# Nanobody substitutions against a bacterial DUF6434 protein

The target, a bacterial DUF6434 domain-containing protein: MEKFDWHKNPIDDYTIITDSYKTTQNVRRYFKSKFGESFKFDRTFMDWMKNATGLTMADAAQEWIRRQASK

The starting binder, a 126-residue nanobody: QVQLVESGGGLVQAGGSLRLSCAASGRTSNIYAMGWFRQAQGKEREFVATILLSDGRTYYTNSVKGRFTISRDDATNTVYLQMNSLKPEDTAIYYCAAREPLSYGSTYYYYRIDYWGQGTQVTVSS

This is the structural model for those sequences.
């Protein structure tokens, strides 16, 4: 079975976060497409992503929105 | 609105195989992903495998790659987990999970997995 490549494989709303997840430029491009070029990870969200196995990238985008609303 | 019924768990010797089934019923037309999580005694529930129903993409946690295969029956909303080369470390309650698509017109969502089964026990003896 081919391993999902977080550097090269397309990332969309349905992509599942797995235990091979890495915060790559490909991942940053996904979030920038949702939230604009000013998007930047903070440390707590980066850590949350690493523990979000089984969730979709859309779930991650919603979690980012939730975190911004609670600031 | 959606009910998930797991079956196929049981006791098996190390090196053996089991096939889990999960049948979805109710208002299933909006389910876009189905998958499996497991929880061993004293541990947190962990992701095992998911299949996207629209295009068939599959995802696995690293510890099961090459041994487990998730698949679906094209005629029904039933998914299977074929578990081969089982190890004692695979002992857990296995839960089926299903997800609906994102709601249009809402800015905020706080839900993750929409539906869960009650679980089926898999026990692998050494």
């Amino acid at each position: 079975m081919e391993k999902f490549d977080w550097h090269k494989n397309p990332i969309d709303d349905y992509t599942i976060i797995t235990d091979s997840y890495k915060t790559t430029q490909n991942v940053r491009r996904y979030f920038k497409s949702k939230f604009g070029e000013s998007f930047k990870f903070d440390r707590t969200f980066m850590d949350w992503m690493k523990n979000a196995t089984g969730l979709t990238m859309a779930d991650a985008a919603q979690e980012w929105i939730r975190r911004q609303a609670s600031k | 609105q959606v009910q998930l019924v797991e079956s196929g768990g049981g006791l098996v010797q190390a090196g053996g195989s089991l096939r889990l089934s999960c049948a979805a019923s109710g208002r299933t037309s909006n389910i876009y992903a189905m998958g499996w999580f497991r929880q061993a005694q004293g541990k947190e529930r962990e992701f095992v495998a998911t299949i996207l129903l629209s295009d068939g993409r599959t995802y696995y946690t690293n510890s099961v790659k090459g041994r487990f295969t998730i698949s679906r029956d094209d005629a029904t909303n039933t998914v299977y987990l074929q578990m081969n080369s089982l190890k004692p470390e695979d002992t857990a309650i296995y839960y089926c999970a299903a997800r609906e698509p994102l709601s249009y017109g809402s800015t905020y969502y706080y839900y993750r997995i929409d539906y869960w089964g009650q679980g089926t026990q898999v026990t692998v003896s050494s």

The target site combines loop residues, mainly around Asp12 to Ser20 and Thr53 to Thr56, with helical residues including Lys34, Ala58, Asp59 and Gln62. Numbering runs sequentially along each chain, without an antibody scheme. All structures and outcomes here are computed, not measured.

Substitutions are always in the binder, and each trial is compared with the current lead, initially the starting design.

## Tyr110His

Q: What does a smaller, more polar ring do here in CDR3?

A: Predicted binding is about the same, so the starting design stays. Tyr110 rests against target Arg66, whereas histidine only grazes target Gln62. The Arg66 contact appears dispensable.

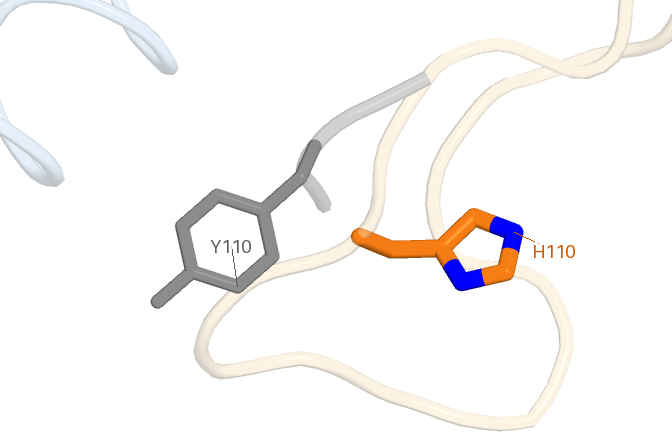
Tyr110His, with the old side chain gray and the new one orange; target residues, blue in these close-ups, are too distant to appear. Dashes in these pictures mark polar contacts in a single prediction; the text goes by what most predictions agree on, which may be fewer bonds.

## Tyr59Arg

Q: Can arginine stand in for this CDR2 tyrosine?

A: The variant is a far poorer predicted binder. Tyr59 lies across target Thr15, Ile16 and Thr18; with arginine, the nanobody cannot be placed reliably. A flexible, charged chain probably covers this patch less well than a flat ring.

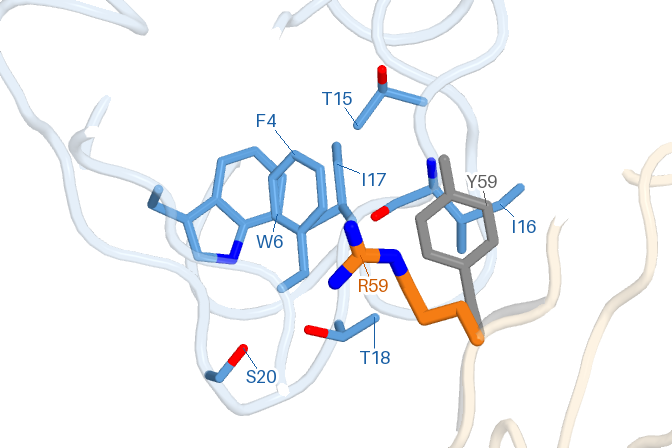
Tyr59Arg near target Phe4, Thr15, Ile16 and Thr18.

## Arg112Ser

Q: What happens when this CDR3 arginine shrinks to serine?

A: The prediction hardly moves, and Arg112 stays. Arginine leans on target Asp59, which serine only brushes. Despite their opposite charges, the original pair seems to contribute little.

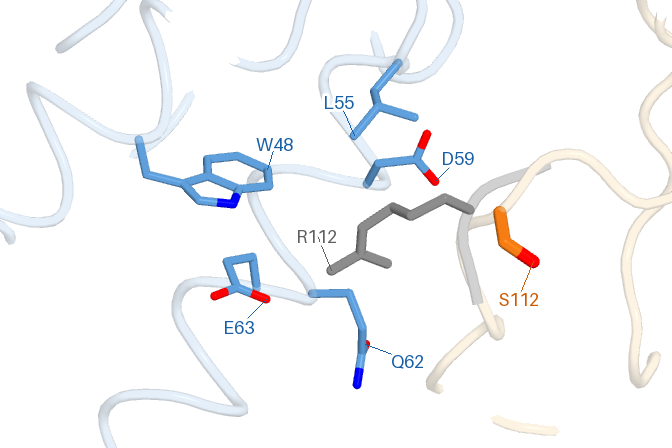
Arg112Ser near target Leu55, Asp59 and Gln62.

## Leu102Asp

Q: How does an acid fare in place of this CDR3 leucine?

A: It is neither a better nor a poorer predicted binder, and leucine is kept. A nonpolar contact with target Ala58 gives way to a glancing one with Gln62, suggesting that little depends on it.

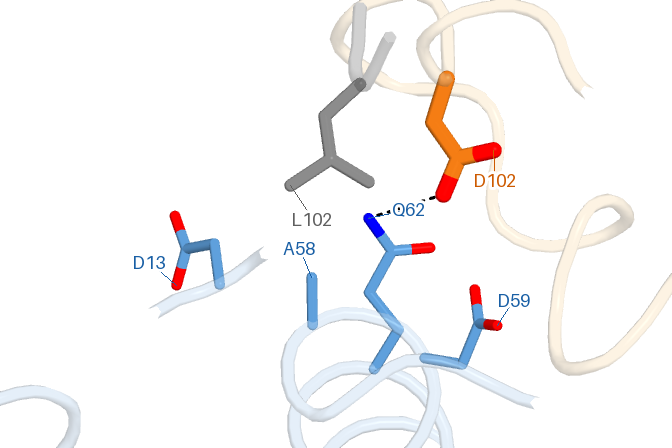
Leu102Asp near target Ala58, Asp59 and Gln62.

## Leu52Gly

Q: What follows from removing this CDR2 side chain?

A: A far poorer predicted binder results. Leu52 sits against target Tyr14, and the glycine variant has no dependable binding position. Glycine removes nonpolar cover from that ring and can loosen the backbone; either could explain the loss.

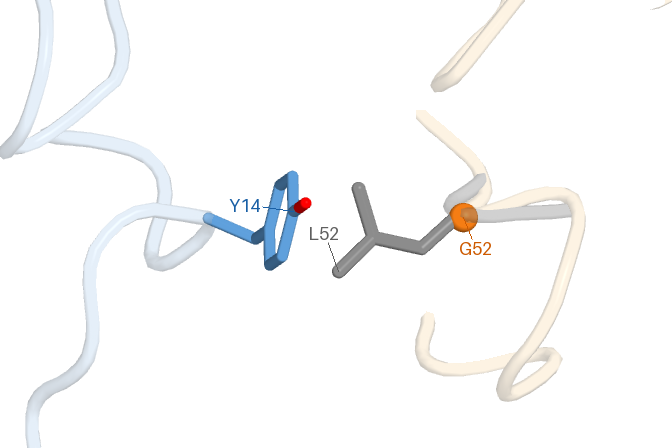
Leu52Gly beside target Tyr14.

## Arg99Tyr

Q: How does a ring compare with a charge at the start of CDR3?

A: Tyrosine makes a better predicted binder and enters the current lead. Arg99 forms a salt bridge with target Asp59. Tyr99 instead nestles against target Ile16 and Thr56 and hydrogen-bonds to the Gly54 backbone, while binder Tyr110 gains contact with target Gln62. Touching both target loops plausibly outweighs the ion pair.

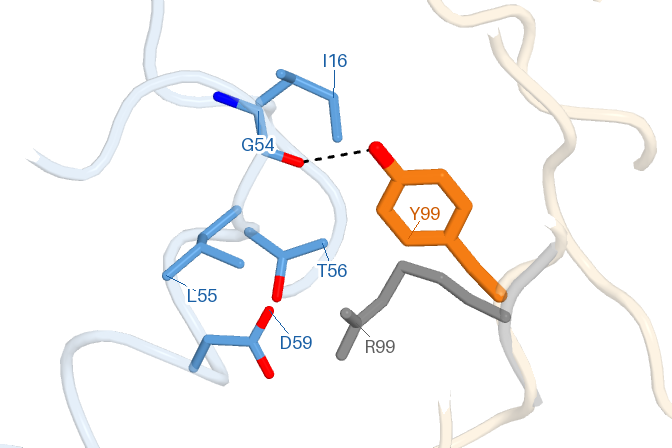
Arg99Tyr among target Ile16, Gly54, Thr56 and Asp59.

## Tyr110Gln

Q: With Tyr99 in place, what does glutamine do at 110?

A: It gives a poorer predicted binder and is dropped. In the current lead, Tyr110 meets target Ala58 and Gln62, with a backbone hydrogen bond to the latter. The variant's placement is uncertain, so the ring may help seat CDR3 in this background.

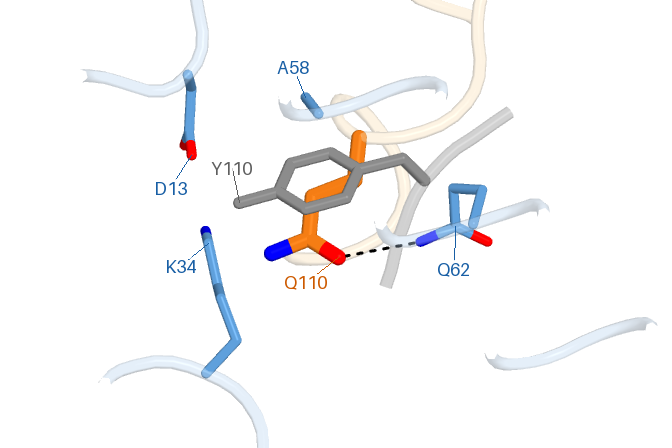
Tyr110Gln near target Ala58 and Gln62.

## Arg57Phe + Tyr59Asn + Tyr109Phe

Q: What do two CDR2 substitutions and one in CDR3 do together?

A: This is a far poorer predicted binder, with no reliable pose. Arg57 can no longer form its salt bridge with target Asp12, and the ring covering target Thr15, Ile16 and Thr18 is gone. Tyr109 only skims the target in the current lead, so CDR2 is the likelier cause, though no substitution is isolated.

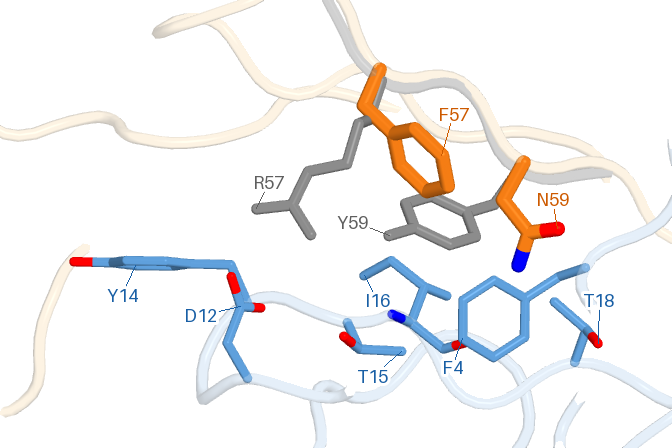
Tyr59Asn and Arg57Phe near target Asp12, Thr15, Ile16 and Thr18.

## Tyr111Thr

Q: What comes of a small, branched residue here in CDR3?

A: The variant is a better predicted binder and becomes the current lead. Neither residue touches the target consistently at this stage, so contacts do not explain the gain. A change in loop shape is one possibility.

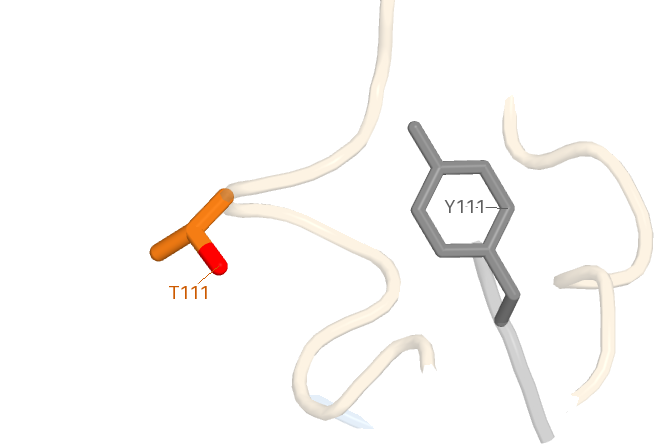
Tyr111Thr, with no target residue near enough to draw.

## Tyr59Leu

Q: Can a nonpolar side chain substitute for the CDR2 ring?

A: Leucine yields a far poorer predicted binder. Tyr59 now spans target Phe4, Thr15, Ile16 and Thr18, and without it the pose becomes unreliable. Since arginine also fares badly, tyrosine's broad, flat shape probably matters more than hydrophobicity alone.

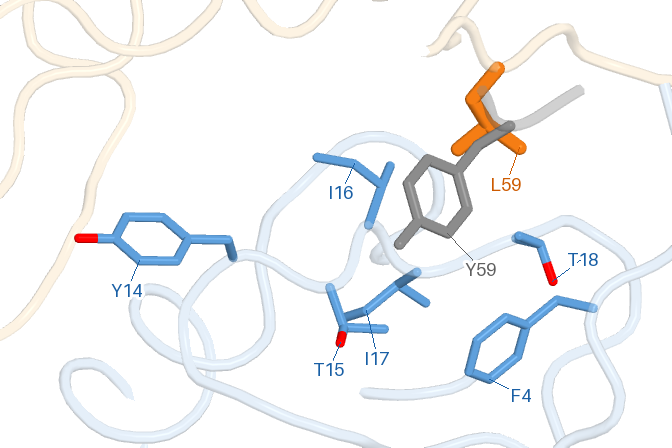
Tyr59Leu near target Phe4, Thr15, Ile16 and Thr18.

## Tyr110Gln, alongside Thr111

Q: How does this substitution fare with a different neighbor?

A: Predicted binding is essentially unchanged, and the current lead stands. Tyr110 now only grazes target Asp59, while glutamine contacts and hydrogen-bonds to target Gln62. With the ring doing less, replacing it apparently costs less than before.

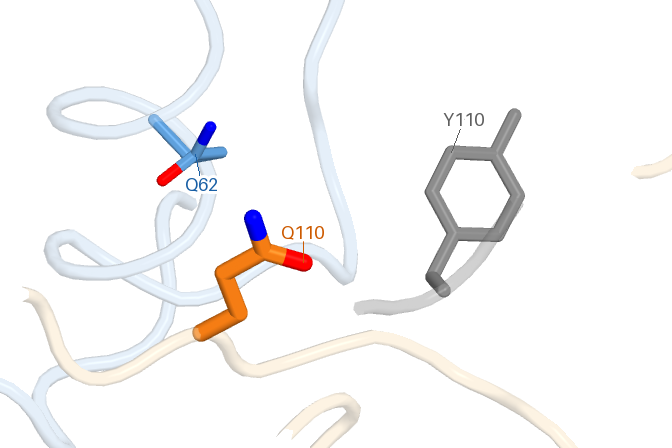
Tyr110Gln beside target Gln62.

## Tyr99Arg

Q: What if the original arginine returns to CDR3?

A: The reversion is a poorer predicted binder, so Tyr99 stays. The salt bridge to target Asp59 returns, binder Arg112 adds another, and Tyr110 gains a backbone hydrogen bond to target Gln62. These apparently cannot repay the loss of tyrosine's contacts with target Ile16, Gly54 and Thr56.

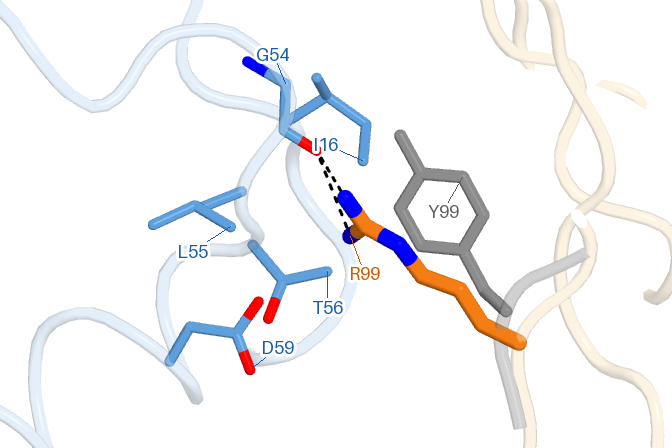
Tyr99Arg among target Ile16, Gly54, Thr56 and Asp59.

## Ile31Thr + Thr58Tyr + Pro101Arg + Tyr110Gln

Q: What happens when all three CDRs change at once?

A: Together they make a better predicted binder, and all are carried forward. Positions 31 in CDR1 and 101 in CDR3 lack lasting contacts before and after. Tyr58 in CDR2 newly brushes target Met1 and Glu2, and Gln110 skims target Thr56, Ala58 and Asp59. Such faint contacts neither explain the gain nor single out a substitution.

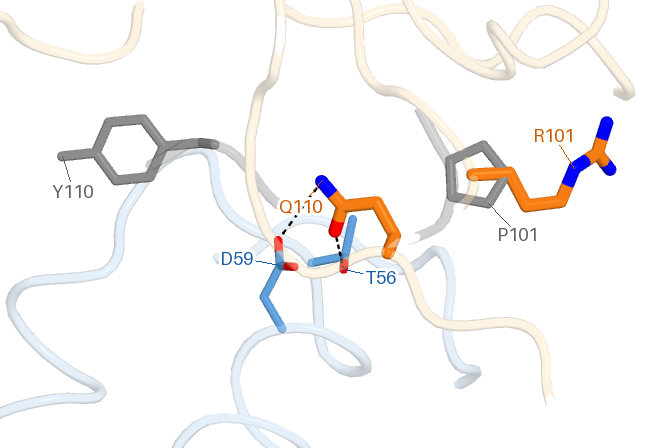
Tyr110Gln and Pro101Arg, with target Thr56 and Asp59.

## Arg57Lys + Tyr59Lys + Tyr109Asn + Gln110Tyr

Q: How do two CDR2 lysines combine with two CDR3 substitutions?

A: They produce a far poorer predicted binder that cannot be positioned with confidence. Lys57 retains the charge that pairs with target Asp12, but Lys59 lacks the ring covering target Phe4 through Thr18. Positions 109 and 110 have little contact to lose. Earlier trials make position 59 the main suspect, without clearing the others.

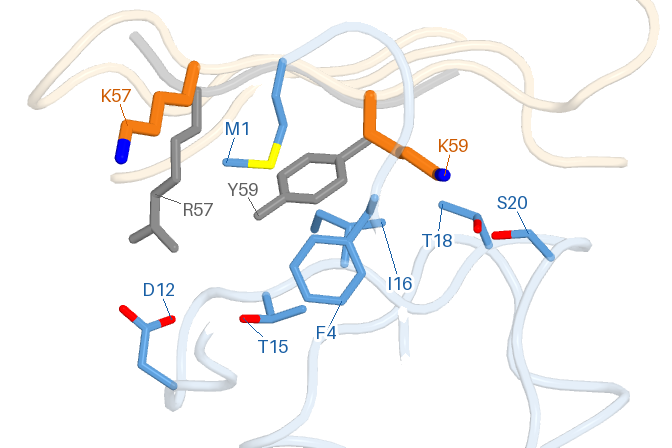
Tyr59Lys and Arg57Lys near target Phe4, Asp12, Thr15, Ile16 and Thr18.

## Tyr32Asp

Q: What does an acid do in place of this CDR1 ring?

A: The result is a far poorer predicted binder. Tyr32 touches both target Tyr14 and Thr56, while aspartate reaches only Tyr14. It is probably too short to span them, and its charge may sit badly near the target's acidic residues.

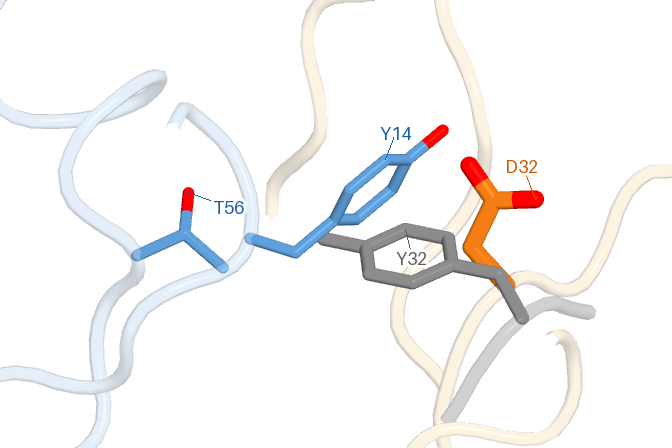
Tyr32Asp beside target Tyr14 and Thr56.

## Gln110Lys

Q: Does a positive charge at this CDR3 position matter?

A: The two designs are about level as predicted binders, so glutamine remains. Its light contacts with target Thr56, Ala58 and Asp59 narrow to Asp59 alone. Lysine forms no salt bridge there, despite the complementary charge.

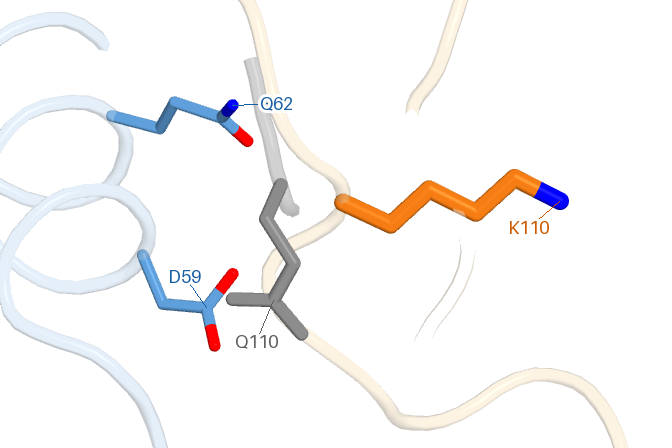
Gln110Lys near target Asp59 and Gln62.

## Tyr104Gly + Tyr109Arg + Asp114Gly

Q: What do two glycines and an arginine do to CDR3?

A: A better predicted binder emerges and takes over as the current lead. None of the old residues holds a consistent target contact, and of the new ones only Arg109 grazes target Gln62. Added flexibility or a more positive charge might help, but the contacts leave the cause open.

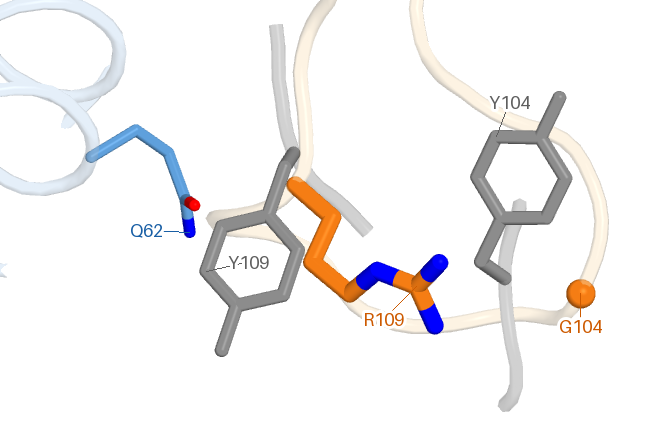
Tyr109Arg and Tyr104Gly, with target Gln62.

## Tyr32Phe

Q: What happens when the CDR1 ring loses its hydroxyl?

A: Phenylalanine gives a better predicted binder and is adopted. It keeps both contacts, target Tyr14 and Thr56. Elsewhere, binder Phe47 reaches target Thr18 and Gln110 hydrogen-bonds to target Gln62, although binder Lys65 nears the like-charged target Lys3. Together with the aspartate result, this suggests that position 32 suits a nonpolar ring.

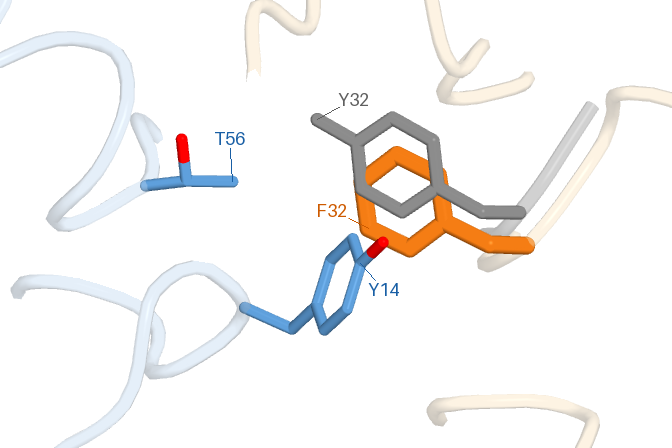
Tyr32Phe beside target Tyr14 and Thr56.

## Thr111Arg

Q: How does a long, charged side chain fare at this CDR3 position?

A: It is a far poorer predicted binder, and threonine stays. In the current lead, Thr111 now touches target Tyr14 and hydrogen-bonds to Thr56 and Asp59. Arginine trades all that for contact with Ala58. Binder Ile113 gains target Leu55, but Phe47 loses target Thr18 and Arg109 loses target Asp13. With threonine also ahead of tyrosine, a compact residue seems to fit best.

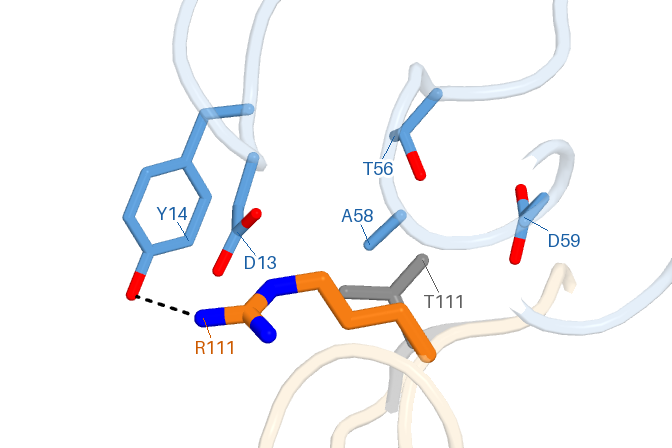
Thr111Arg among target Tyr14, Thr56, Ala58 and Asp59.

## What this target wants from a binder

The best design overall: QVQLVESGGGLVQAGGSLRLSCAASGRTSNTFAMGWFRQAQGKEREFVATILLSDGRYYYTNSVKGRFTISRDDATNTVYLQMNSLKPEDTAIYYCAAYERLSGGSTYRQTRIGYWGQGTQVTVSS

It carries Ile31Thr + Tyr32Phe + Thr58Tyr + Arg99Tyr + Pro101Arg + Tyr104Gly + Tyr109Arg + Tyr110Gln + Tyr111Thr + Asp114Gly. It is a far better predicted binder than the start, with a confidently modelled interface.

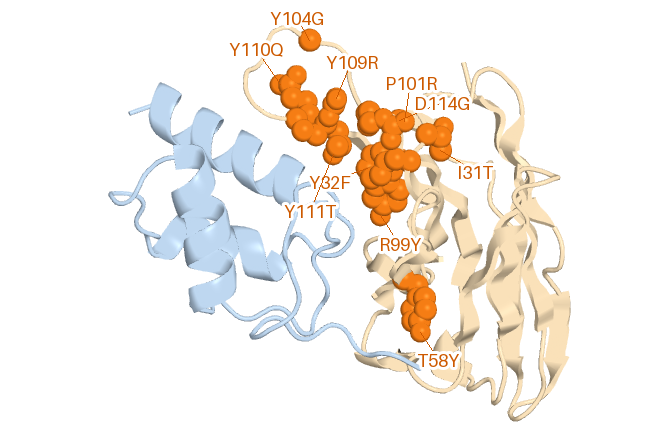
The final complex, with the target pale blue, the binder pale orange and side chains that differ from the start as orange spheres.

The predictions favor aromatic and nonpolar cover for the target's loops. On the binder, that means Tyr59 over target Phe4, Thr15, Ile16 and Thr18, Leu52 against Tyr14 and Ile16, and Phe32 across Tyr14 and Thr56. Tyr99 adds a ring that also hydrogen-bonds to the target's Gly54 backbone, while small, polar Thr111 bonds to target Thr56 and Asp59.

Other modelled contacts are never tested individually. Binder Arg57 pairs with target Asp12, framework Phe37 and Phe47 meet target Gly54, Thr61 and Asn62 hydrogen-bond to target Asp19, and Tyr108 lies against target Lys34, Phe35 and Ile65. Binder positions 102 and 112 tolerate the substitutions tried, while tolerance at 110 depends on the background.

The predictions argue against replacing Tyr59, stripping the side chain from 52, putting an acid at 32, or placing arginine at 99 or 111. Around target Asp59, they favor close fit and hydrogen bonding over simply supplying an opposite charge.